# Reading a nanobody interface on a YbaB/EbfC protein

The nanobody covered a patch where a helix lay beside a strand and its adjoining loop, on a YbaB/EbfC DNA-binding family protein from Mycobacteriaceae. Valines and alanines made much of this surface nonpolar, while the helix also presented charged side chains and a phenylalanine.

Target sequence: MNPRLDEQRDLTVALNEQIASLSVTVSAPDGSVSVQVNGWGAITGLELGDRAYRRGAEALAVQIVDVAQAAAKVVAERQAFLLNEFAERAARLRDKPE

Starting nanobody: DVQLVESGGGLVQPGGSLRLSCAASGFTLRDYSLGWFRQAPGKEREFIGAISRRKGFLYYADSEQGRFTISRDNSKNTLYLQMNSLRPEDTAVYYCAKSKGFGPYSVLPGDYDYWGQGTLVTVSS

The binder's CDR2 loop lay across target residues Val24 to Pro29 and the neighbouring helix, while CDR3 followed that helix from target Lys73 to Phe81. Below, residues belong to the binder unless assigned to the target.

Each variant was built from and compared with the reference, the best design up to that point. All structures and outcomes were computed, not measured.

## p.Lys55Asn + p.Pro104Trp

Predicted binding was weaker. Lys55 had formed a salt bridge with target Asp66, and Pro104 had rested against target Lys73. Lost charge or added bulk could have been responsible, but the variant could not be placed reliably.

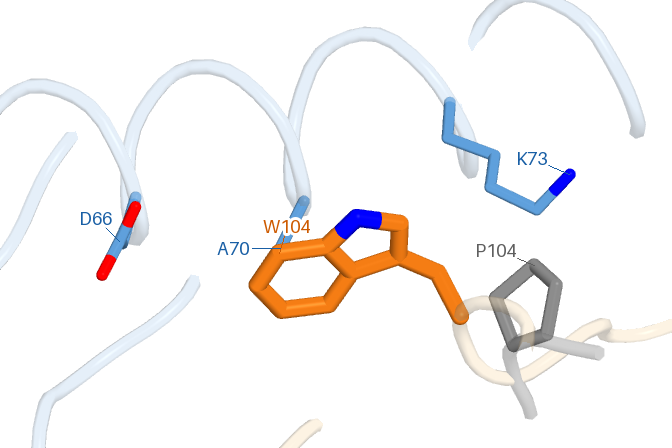
Swap p.Pro104Trp is shown near target Asp66, Ala70 and Lys73, with the old side chain gray, the new one orange and target residues blue. In every panel, a dashed line is a polar contact in that particular model; the description keeps to bonds found in a majority of the models.

## p.Leu58Thr + p.Ser106Arg

This pair was expected to hurt. Leu58 had shared a backbone hydrogen bond with target Ser27, and Ser106 had hydrogen-bonded to target Glu77. Arginine offered a complementary charge but may have been too long; no dependable structure settled the question.

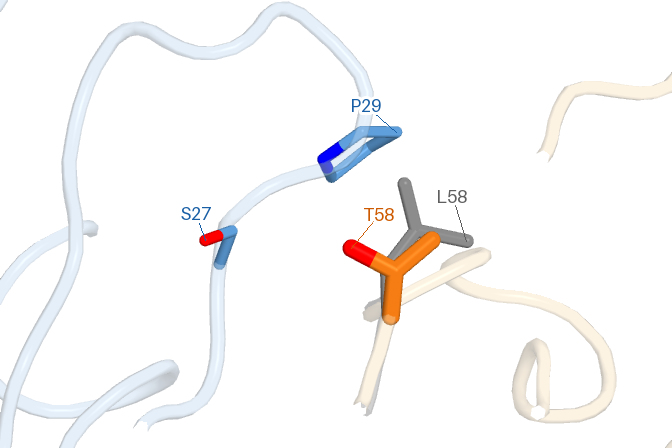
Swap p.Leu58Thr is shown beside target Ser27 and Pro29.

## p.Phe57Leu + p.Tyr105Glu

The variant was a much poorer predicted binder. Phe57 had nestled among target Ala28, Asp66, Val67 and Ala70, while Tyr105 had covered target Val74. The new arrangement was uncertain, but shrinking one side chain and charging the other plausibly spoiled nonpolar packing.

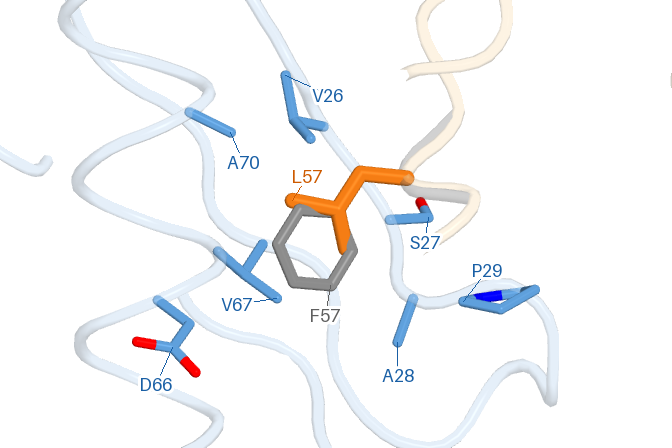
Swap p.Phe57Leu is overlaid on the reference pose near target Ala28, Asp66, Val67 and Ala70.

## p.Leu58Gln + p.Tyr59Phe

Predicted binding was much weaker. Tyr59 had touched target Val24, Val26 and Val74 and hydrogen-bonded to target Arg78. Phenylalanine lacked its hydroxyl, whereas glutamine could in principle have kept the backbone bond at position 58. Without a trustworthy pose, the cause stayed unresolved.

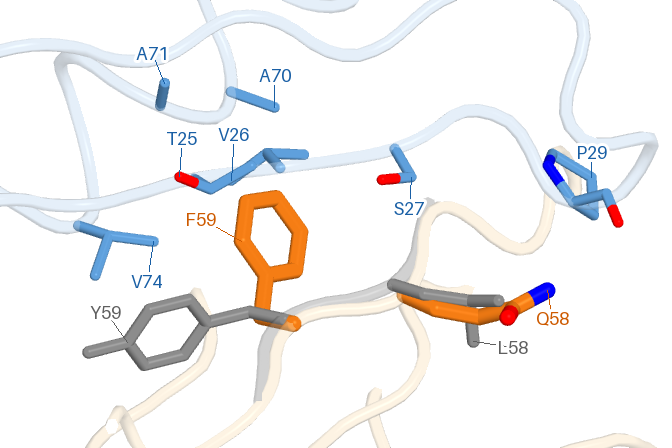
Swaps p.Leu58Gln + p.Tyr59Phe are overlaid on the reference pose near target Val26, Ser27 and Val74.

## p.Tyr59Ile + p.Tyr105Leu

Predicted binding was much stronger, and this variant became the reference. Ile59 lost the hydrogen bond to target Arg78 and only grazed the surface. However, Leu105 kept contact with target Val74 and reached target Val26, while Leu108 settled against target Glu77. Two smaller aliphatic side chains may have fitted the valines better than two tyrosines.

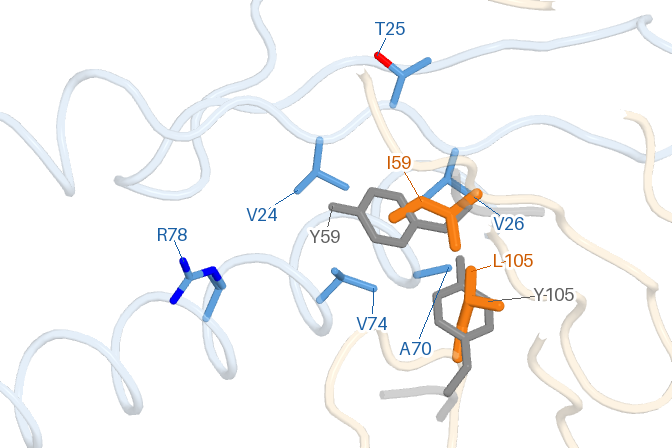
Swaps p.Tyr59Ile + p.Tyr105Leu are shown with target Val24, Val26, Val74 and Arg78.

## p.Gly56Met + p.Asp111Ala

These swaps were expected to hurt badly. Gly56 had brushed target Ser27 and Pro29, and Asp111 had sat near the like-charged target Glu77. Removing that repulsion seemed harmless, so crowding or lost glycine flexibility was the likelier problem, although no reliable complex emerged.

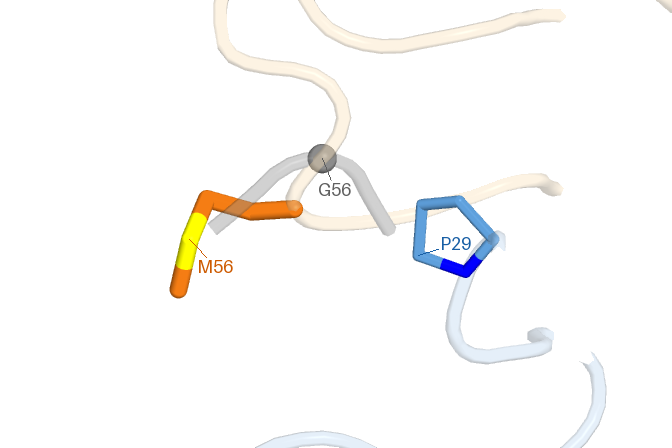
Swap p.Gly56Met is shown beside target Pro29.

## p.Ser106Asn + p.Asp111Asn

Predicted binding was essentially unchanged, so the reference stayed. Asn106 leaned on target Glu77 without serine's hydrogen bond, while Asn111 removed a negative charge near it and made little contact. A loss and a gain may have cancelled.

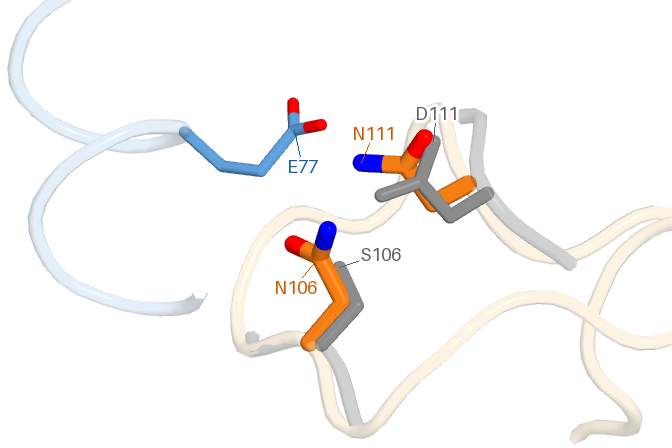
Swaps p.Ser106Asn + p.Asp111Asn are shown around target Glu77.

## p.Leu108His + p.Asp111Met

This was a better predicted binder, and both swaps were carried forward. Leu108 had simply touched target Glu77; His108 hydrogen-bonded to it and also lay against target Arg78 and Phe81. Met111 made little contact but removed the like charge. Either change could have suited this acidic spot.

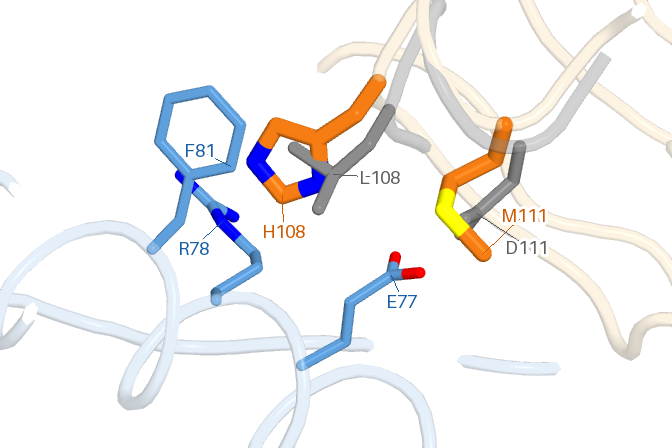
Swaps p.Leu108His + p.Asp111Met are shown with target Glu77, Arg78 and Phe81.

## p.Leu105His + p.Ser106Ala

Predicted binding weakened sharply. The more polar His105 retained target Val74 but lost target Val26. Ala106, lacking a hydroxyl, bonded to target Glu77 through its backbone. His108 also lost its hold on target Glu77 and Arg78, suggesting that the disturbance spread along CDR3.

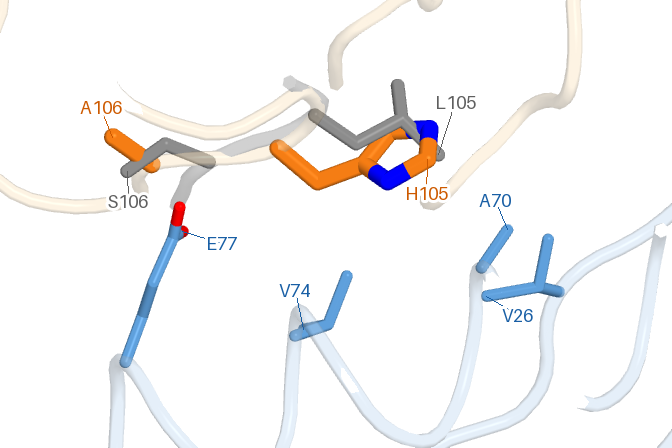
Swaps p.Leu105His + p.Ser106Ala are shown with target Val26, Val74 and Glu77.

## p.Ile59Tyr + p.His108Asn

The result was a poorer predicted binder. Tyr59 regained its valine contacts and its bond to target Arg78, and Val107 gained a backbone bond to target Glu77. Yet Leu105 lost target Val26, and Asn108 gave up histidine's bond and packing, scarcely reaching target Glu77. Those losses apparently outweighed the added hydrogen bonds.

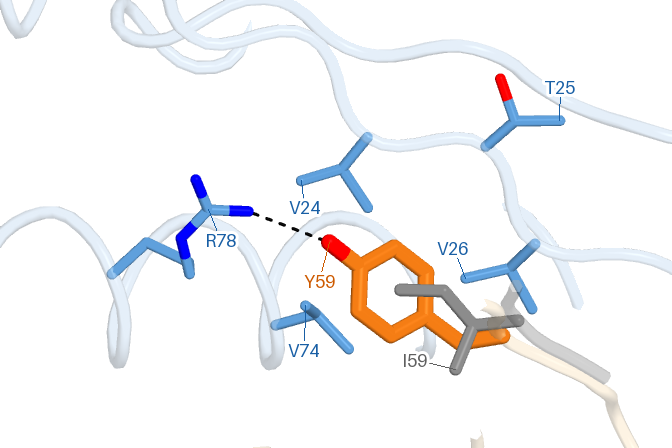
Swap p.Ile59Tyr is shown with target Val24, Val26, Val74 and Arg78.

## p.Ser99Arg + p.Gly110Glu

Together these were expected to help, and they entered the reference. Neither CDR3 position had made steady contact before. Arg99 now formed a salt bridge with target Glu77, and Glu110 lay against target Phe81. Longer side chains seemingly extended the interface, although their contributions were not separated.

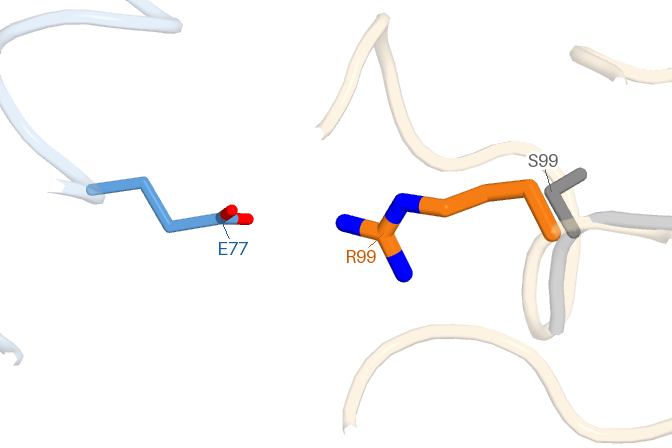
Swap p.Ser99Arg is shown beside target Glu77.

## p.Phe57Tyr + p.Leu105Tyr

Much weaker predicted binding followed. Tyr57 gained a hydrogen bond to target Asp66 and contact with target Pro29, but left target Ala70. Tyr105 touched target Val74 instead of Val26. Pro104 lost target Lys73, while His108 lost its bond to target Glu77 and contact with target Arg78. The extra bulk may have displaced CDR3.

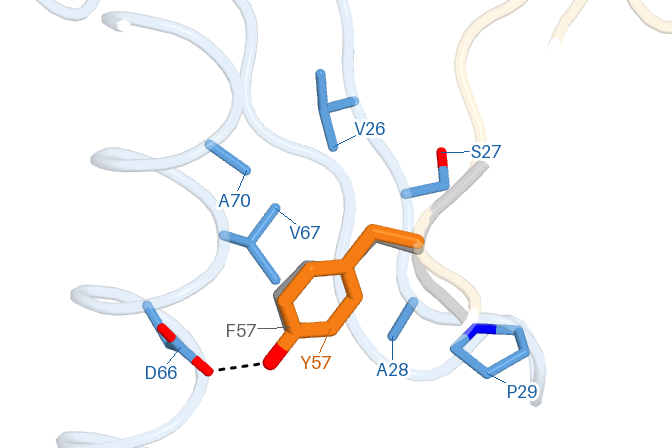
Swap p.Phe57Tyr is shown among target Ala28, Pro29, Asp66, Val67 and Ala70.

## p.His108Lys + p.Glu110Phe

This variant was a far poorer predicted binder. Lys108 touched target Glu77 and Phe81 but lacked histidine's hydrogen bond. Positions 110 and 111 both lost target Phe81, and the Arg99 salt bridge disappeared. Offering an opposite charge and an aromatic partner did not produce the pairings one might have expected.

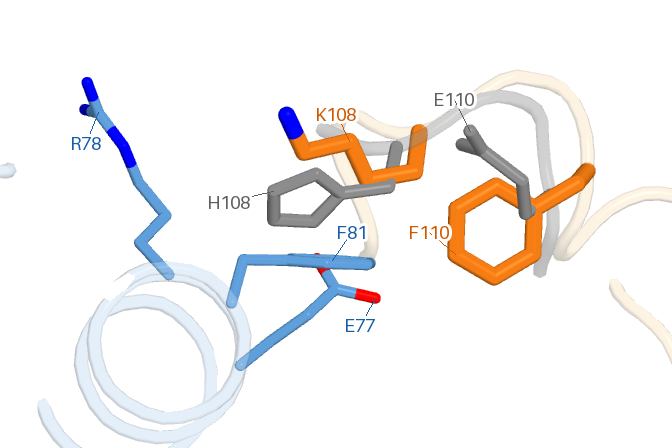
Swaps p.His108Lys + p.Glu110Phe are shown with target Glu77, Arg78 and Phe81.

## p.Ser106Asn + p.His108Lys

Predicted binding was again much weaker. Asn106 preserved a hydrogen bond to target Glu77, but Lys108 merely skimmed target Phe81. Val107 lost target Arg78, and Glu110 and Met111 lost target Phe81. Since Asn106 had been tolerated in an earlier pair, replacing histidine was the more probable cause.

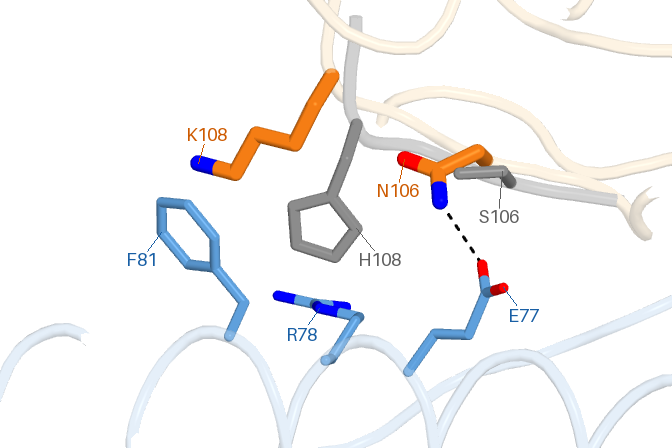
Swaps p.Ser106Asn + p.His108Lys are shown with target Glu77, Arg78 and Phe81.

## p.Ile59Val + p.Arg99His

Predicted binding held about level, and the reference was retained. Val59 touched target Val26 where isoleucine had touched target Val74, and Leu58 lost target Pro29. His99 made no steady contact, suggesting that arginine's salt bridge was dispensable or that valine compensated.

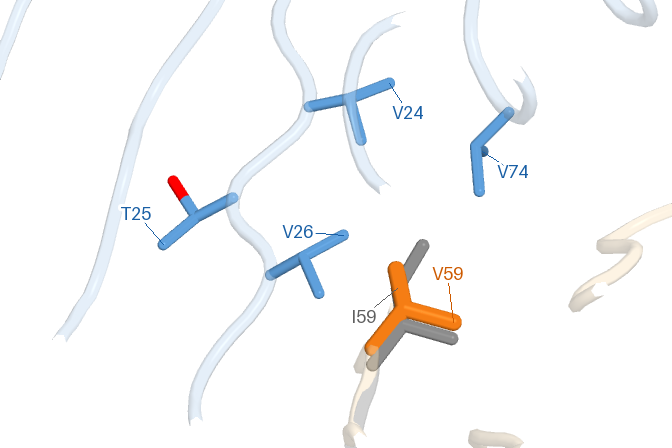
Swap p.Ile59Val is shown with target Val24, Thr25, Val26 and Val74.

## p.Lys55Arg + p.Leu105Trp

This combination was expected to hurt considerably. Lys55 had paired with target Asp66, and Leu105 had rested on target Val26. Arginine preserved the charge, so tryptophan's bulk was the stronger suspect, but the modelled placement was too uncertain to confirm it.

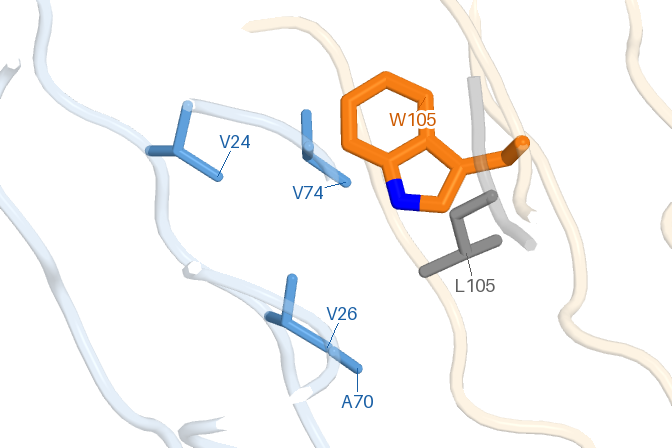
Swap p.Leu105Trp is overlaid on the reference pose near target Val24, Val26, Ala70 and Val74.

## What the predictions favored

The best design was the reference established by p.Ser99Arg + p.Gly110Glu. A far better predicted binder than the start, with a confidently modelled interface, it carried p.Tyr59Ile + p.Ser99Arg + p.Tyr105Leu + p.Leu108His + p.Gly110Glu + p.Asp111Met.

Final sequence: DVQLVESGGGLVQPGGSLRLSCAASGFTLRDYSLGWFRQAPGKEREFIGAISRRKGFLIYADSEQGRFTISRDNSKNTLYLQMNSLRPEDTAVYYCAKRKGFGPLSVHPEMYDYWGQGTLVTVSS

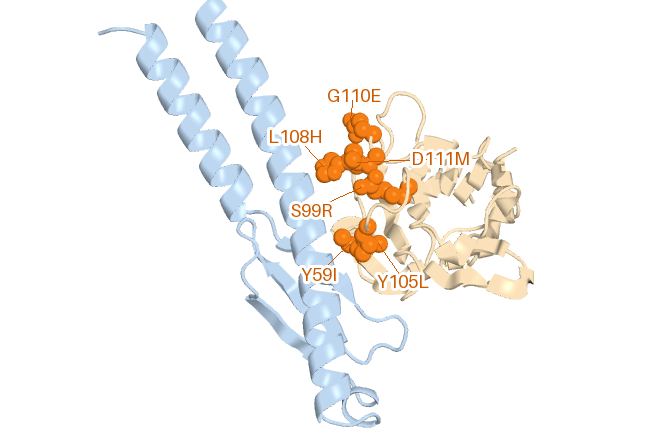
The whole final complex is shown with the target pale blue, the binder pale orange and side chains differing from the start as orange spheres.

Because swaps came in pairs, preferences at single positions remained inferences. Over target Val26 and Val74, the predictions favored modest aliphatic side chains: isoleucine or valine at 59 and leucine at 105. Nearby, the best design kept Phe57 for packing, Lys55 opposite target Asp66, the Leu58 backbone against target Ser27, and Pro104 on target Lys73.

Around target Glu77, Arg78 and Phe81, they favored a small hydrogen-bonding residue at 106, histidine at 108 to combine bonding with packing, and an uncharged residue at 111, with Arg99 and Glu110 helping as a pair. They disfavored variants with bulky or polar residues at 105, lysine or asparagine at 108, or methionine replacing Gly56, as well as new hydrogen bonds gained at the expense of neighbouring contacts.